# Reshaping a minibinder against a Campylobacter DUF3168 protein

A phenylalanine sits between an aspartate and a leucine on a helix of the target, a DUF3168 domain-containing protein from Campylobacter, placing an aromatic ring beside a negative charge.

Target sequence: MKTLKDAYLALKKIVPNSIDISNASPQGGVYLLFKGLNQININVDLVSFIILIQAKSLNDDNFSALSLVDSIRREFIKHDFLLADTGDISAQFKGFNGMLYSYEMSVSFKIFRDDI

Starting minibinder, 90 residues: SEETVKFIAKEIKELAGKYKKSEKIMKLLLKVLKDPVPNPEEFKEDLKKIDPNIDVDEAAEAMKKMKKALNEDLEPPEKIVERVKKEVLG

Co-folded model of the target and the binder:
């Protein structure tokens, strides 16, 4: 992987049901956010993404917070955690806005830049 | 690093060397190593097509170890896999 787009597309393969944040719905969903990058060596960056999960309920159906978090965690197990540099996939409660519960999961990838 | 190349080459030779079609298995392992997001079920199916007697769970475990080693190295995975290919296939 050489670019930020390469890392994003790799993440999309693991979380194929994620939606572009520009198409965010009042009904909730699963969104991919670019968190940032840090250079860890010459031509090597650690690139971080957030998987934002927004749900109307905790456990009512397949689009509830527990169902979505569990489904996403299972996809990472299937695709091998070696793609995530952090080792652990955690989900953290981020708040309730009166309509949607929000949870965040973090993932990181290494990219190897060719440019100087 | 050279240590990563030697580790992965050893894992490939030990796994594939158990089977008659070892070269075909080595080529598949190298192909999957280059894929940044391999499909685990396709990997297992492709192994069975080469040799139905392959222990696919052992092969999946070896692949995880090799992928972890690639992810922990600071060299580009493509360069490491190319060096491994030269060591195991010539």
């Amino acid at each position: 992987m050489k670019t930020l787009k390469d890392a994003y597309l790799a993440l999309k393969k693991i979380v194929p049901n994620s939606i572009d944040i520009s198409n965010a719905s009042p009904q909730g969903g699963v969104y991919l956010l670019f968190k940032g990058l840090n250079q860890i060596n010459i031509n090597v960056d650690l690139v971080s993404f957030i998987i934002l999960i927004q749900a109307k309920s905790l456990n009512d159906d397949n689009f509830s917070a527990l169902s979505l978090v569990d489904s996403i965690r299972r996809e990472f197990i299937k695709h091998d955690f070696l793609l995530a540099d952090t080792g652990d996939i955690s989900a953290q409660f981020k708040g309730f806005n009166g309509m949607l519960y929000s949870y965040e999961m973090s993932v990181s990838f290494k990219i190897f830049r060719d440019d100087i | 690093s050279e240590e990563t190349v030697k580790f992965i080459a050893k894992e490939i030779k030990e796994l594939a060397g158990k089977y008659k079609k070892s070269e075909k298995i080595m080529k598949l392992l190298l192909k999957v190593l280059k894929d940044p997001v391999p499909n685990p079920e396709e990997f297992k199916e492709d192994l069975k097509k080469i040799d139905p007697n392959i222990d696919v769970d052992e092969a999946a475990e070896a692949m995880k170890k090799m992928k972890k080693a690639l992810n922990e190295d600071l060299e580009p995975p493509e360069k490491i896999v190319e060096r491994v290919k030269k060591e195991v296939l010539g």

All structures and binding outcomes here are predictions, with no experimental measurements behind them.

Initially, binder P36 rests on target M1, and binder V37 on target A10, K13, I14, H79 and L83. Binder P40 and K67 meet target K78 and L82, respectively, while binder residues from N71 to P77 reach the strands bearing target N41, K110 and F112. Each variant makes replacements in the incumbent, the best binder so far.

## V37F+K68M

With V37F+K68M, the modelled interaction gets weaker. The binder's loop residue V37 had packed around target A10 and I14, whereas its K68 had no stable partner. The variant cannot be placed reliably on the target, so neither replacement can be singled out.

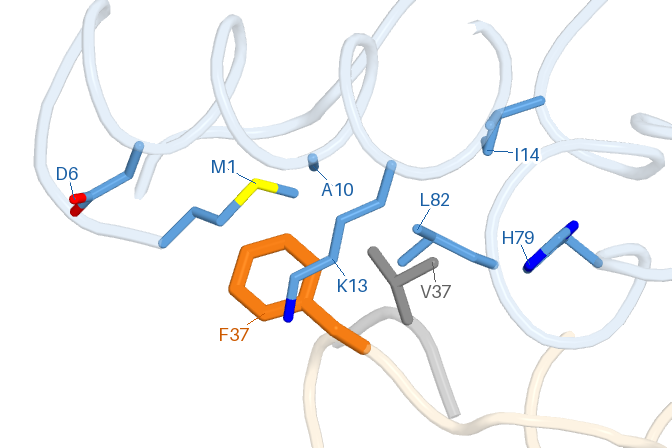
V37F near target A10, K13 and I14, with the old side chain gray, the new one orange and target residues blue. Throughout, dashed lines are the polar contacts of just the one model drawn; the discussion ignores those that don't recur across predictions.

## V37Y+P76Y

The V37Y+P76Y variant is less likely to bind, by the model. It alters two contacting loops at once, including the proline that lay against target F112. No dependable pose emerges to show how either tyrosine fits.

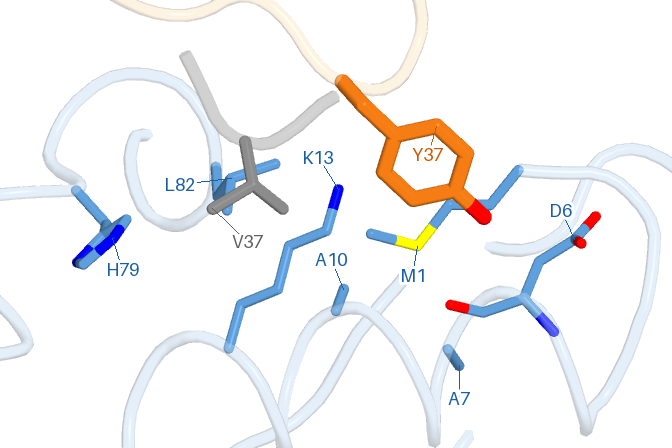
V37Y near target D6, A10 and K13.

## E72Q

E72Q leaves computed binding about the same. The glutamate on binder helix 4 only grazes target K110, and the glutamine grazes target D85 and K110, suggesting that this charge matters little. The starting design remains the incumbent.

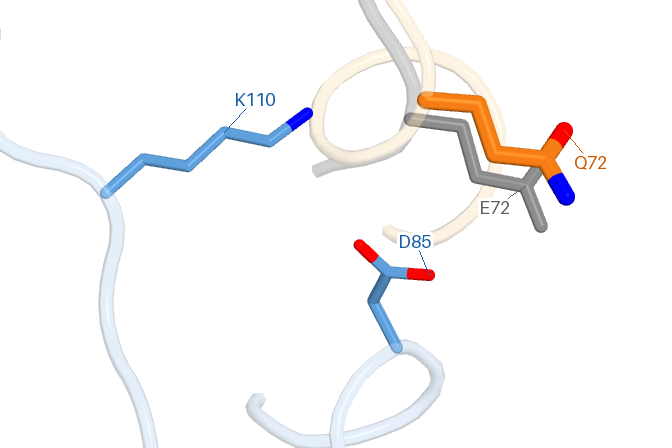
E72Q beside target D85 and K110.

## M63Y+K64F

M63Y+K64F is predicted to be damaging. The original helix 4 residues lightly touch target L82 and D80, respectively. Rigid rings may be harder to accommodate than these flexible chains, but the pose is too uncertain to tell.

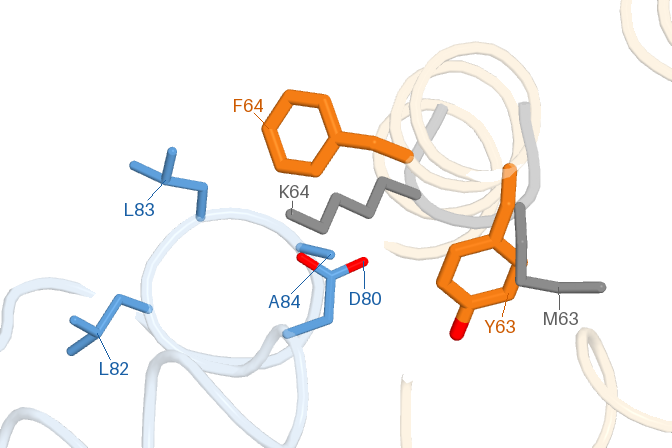
M63Y+K64F near target D80, L82, L83 and A84.

## P40R+E78G

Computed binding goes up sharply with P40R+E78G, which becomes the incumbent. On binder helix 3, proline had simply packed against target K78. Arginine forms a backbone-to-backbone hydrogen bond with that residue, packs against target D80 and F81, and pairs its positive charge with D80.

On binder helix 5, a glutamate that skimmed target M1 gives way to a glycine whose backbone hydrogen-bonds to target D115. Binder P76 and P77 also gain contacts with this acidic tail. Removing a negative charge plausibly eases the approach, although the two replacements' contributions cannot be separated.

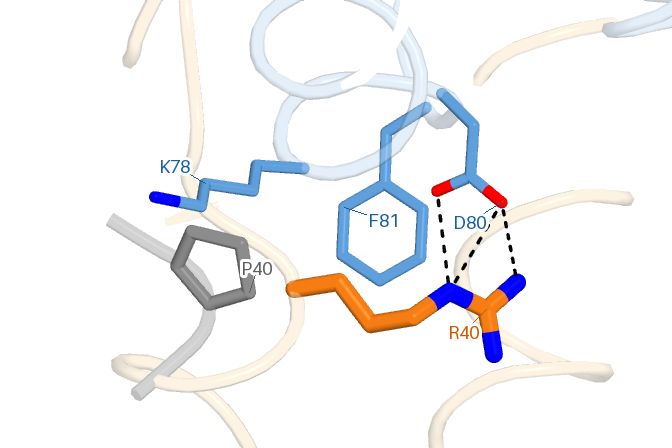
P40R with target K78, D80 and F81.

## L74D

L74D is predicted to be tolerated, without a gain, and is not kept. In this binder loop, aspartate preserves leucine's packing against target N41 and adds a hydrogen bond to it. The cost of shielding a charge from water may offset that bond.

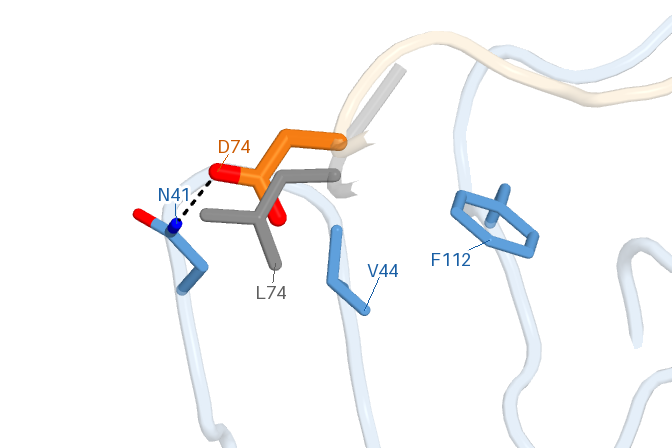
L74D near target N41, V44 and F112.

## V32Q+K67A+P76I+E82H

The modelled interface deteriorates severely with V32Q+K67A+P76I+E82H. Binder K67 had packed against target F81, and binder P76 against target F112, D114 and D115; the other two positions made marginal contact. Disturbed packing is a possible cause, but there is no trustworthy pose to confirm it.

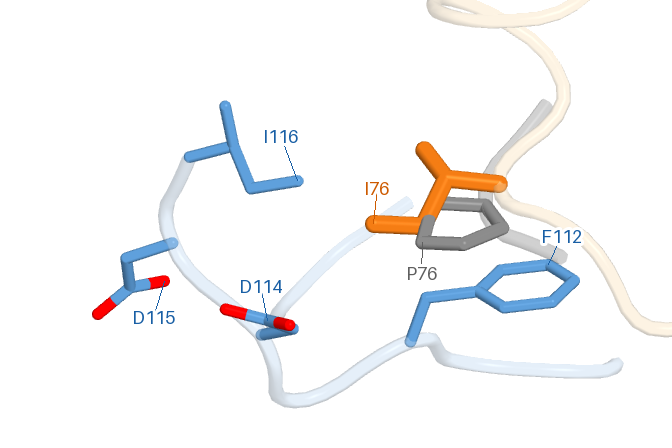
P76I near target F112, D114, D115 and I116.

## F43Y+K79A

F43Y+K79A makes little difference to computed binding, and the incumbent stays. Position 43, on binder helix 3, trades packing against target F81 for a hydrogen bond to target D80. Alanine on helix 5 gives up lysine's salt bridge to target D114, while binder P38 gains a backbone hydrogen bond with target D80. Gains and losses appear to cancel.

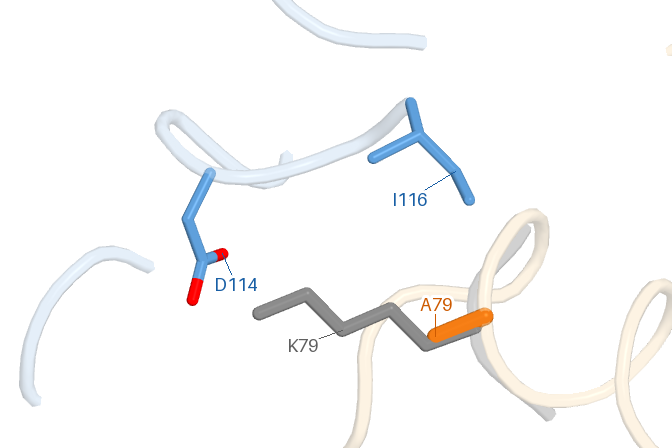
K79A beside target D114 and I116.

## D73P

D73P is predicted to be advantageous and is carried forward. The aspartate only brushed target K110 and F112, and proline has no steady partner. Nearby, binder K79 gains a backbone hydrogen bond to target D115, while binder P77 loses its packing there. Because proline restricts backbone motion, it may hold this loop in a useful shape.

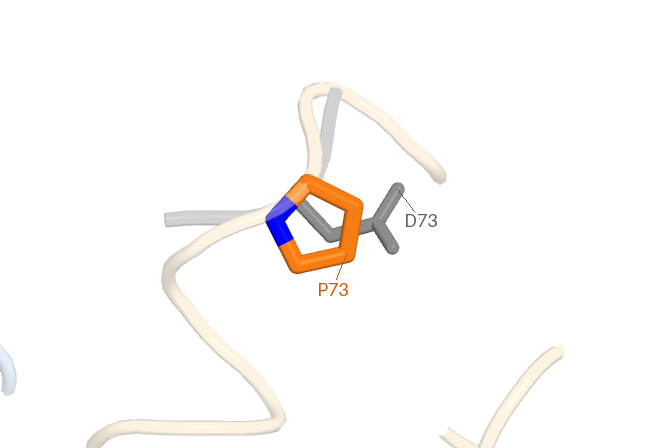
D73P, with no target residue close enough to draw.

## R40K+M63L+K67F+G78D

Computed binding falls steeply with R40K+M63L+K67F+G78D. Binder K40 retains arginine's contacts, and binder L63 and F67 still meet target F81. Binder D78, however, loses glycine's hydrogen bond to target D115, and binder P76 leaves the acidic tail. Charge repulsion is a reasonable inference, though G78D is not tested alone.

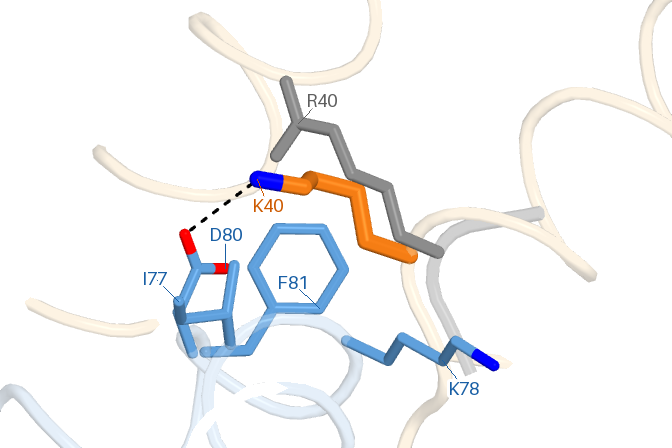
R40K with target K78, D80 and F81.

## V37Y

On its own, V37Y leaves the modelled interaction essentially unchanged and is not adopted. Tyrosine hydrogen-bonds to the backbone of target D6 and packs against target L9, A10 and K13, but gives up valine's contacts with target I14 and L82. A ring can therefore fit, which casts suspicion on P76Y in the earlier pair, although the incumbent has since changed.

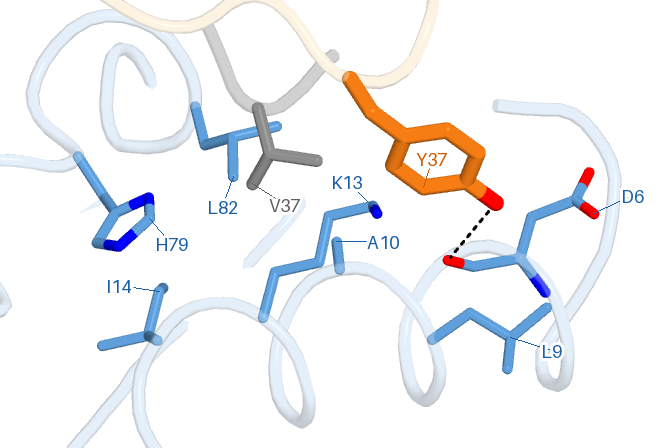
V37Y among target D6, L9, A10 and K13.

## E75A

E75A makes the design much less likely to bind, by the model. Both side chains scarcely reach target F112, so direct contact does not explain the result. Farther along, binder K79 loses hydrogen bonds to target D114 and D115, and binder E82 leaves target I116. The loop glutamate may help position helix 5.

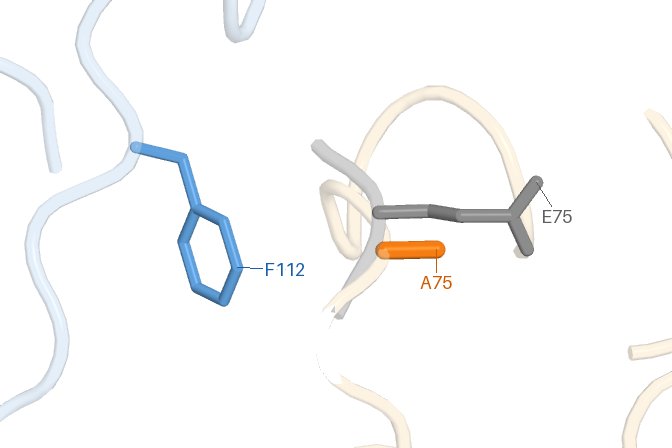
E75A beside target F112.

## P36E

The modelled interaction gets far weaker with P36E. Proline's contact with target M1 disappears, and glutamate finds no lasting partner. Binder V37 also loses target A10, K13 and I14, while binder D35 and N39 pick up other contacts. This pattern suggests that the loop rearranges without its proline.

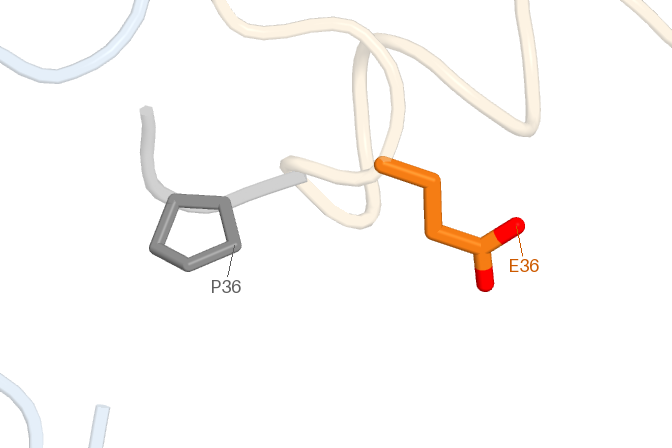
P36E, with the old binder laid onto the new pose and no target residue near enough to draw.

## L74V+P77V+G78D+E82K

L74V+P77V+G78D+E82K is predicted to be highly damaging. The replaced residues had engaged target N41, K110, F112, D115 and I116, spanning strands and tail. G78D again adds a negative charge where the binder met acidic residues, but without a reliable pose the cause stays unresolved.

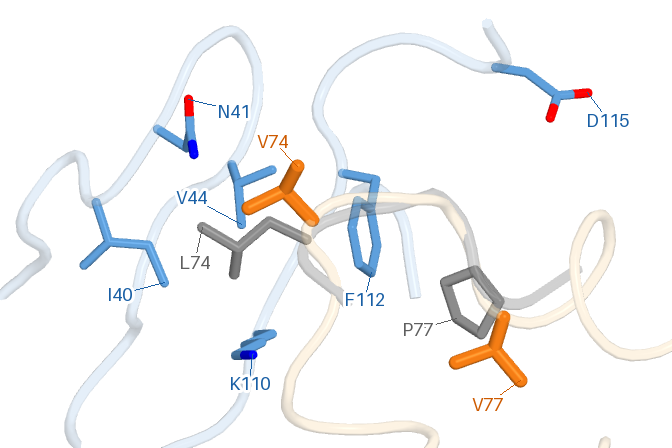
L74V+P77V near target N41, K110, F112 and D115.

## R40D+E75Q

With R40D+E75Q, computed binding goes down. Binder D40 keeps the backbone bond with target K78 but loses the salt bridge to target D80, now a like charge. Binder Q75 grazes target F112 just as glutamate did. The charge reversal is the visible explanation, yet E75A warns that position 75 could also contribute.

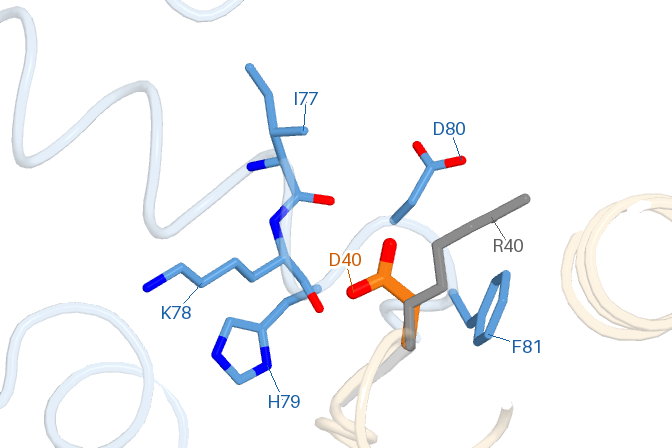
R40D with target K78, D80 and F81.

## V37Y+E42K+K67L+N71Q

The modelled interface improves with V37Y+E42K+K67L+N71Q, making it the incumbent. Binder Y37 again reaches the backbone of target D6, while position 42 has no steady contact before or after. On binder helix 4, L67 offers target F81 a wholly nonpolar side chain but drops lysine's contact with target L83. Binder Q71 exchanges asparagine's contacts with target L83 and K110 for packing against target D85 and F112.

Binder K64, K68 and L74 also gain packing against target D80, A84 and I40, respectively, though some contacts elsewhere lapse. Since V37Y alone is neutral, the helix 4 replacements are plausible contributors, but neither is isolated.

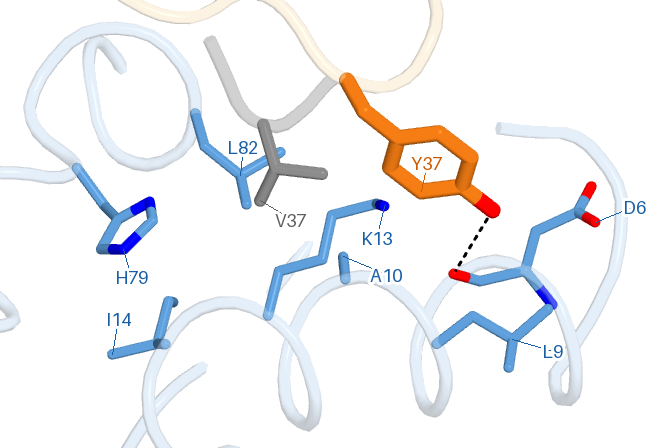
V37Y with target D6, L9, A10 and K13.

## What the target wants from a binder

The best design overall carries V37Y+P40R+E42K+K67L+N71Q+D73P+E78G. Its modelled interaction is far stronger than that of the starting design, and its interface is predicted with confidence.

Final sequence: SEETVKFIAKEIKELAGKYKKSEKIMKLLLKVLKDPYPNREKFKEDLKKIDPNIDVDEAAEAMKKMLKALQEPLEPPGKIVERVKKEVLG

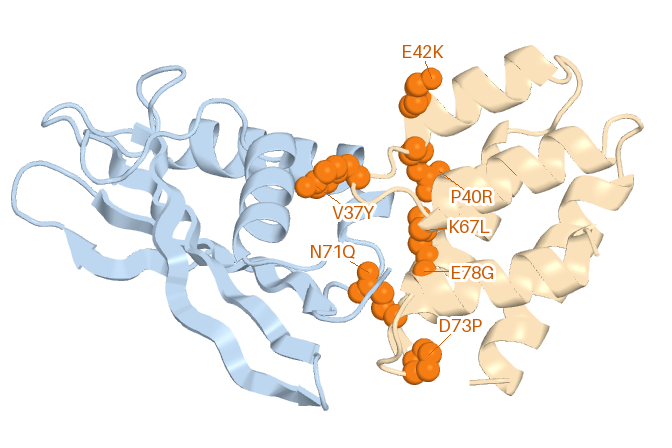
The final complex, with the target pale blue, the binder pale orange and side chains that differ from the start as orange spheres.

The predictions favor a largely nonpolar cradle for target F81, built from binder P38, F43, A60, M63 and L67, with positive side chains at binder positions 40 and 64 pairing with target D80. Binder position 37 accepts valine or tyrosine against target A10 and K13. Along the target's strands, binder Q71 and L74 provide packing, with aspartate also tolerated at 74. At the acidic tail, the favored designs have binder P76 and P77 followed by glycine, whose backbone bonds to target D115.

The predictions argue against acidic residues at binder positions 36, 40 and 78, although the evidence for the last two comes from combined replacements. They also favor keeping binder P73 and E75, which hardly touch the target but may shape the loop that presents its contacting residues.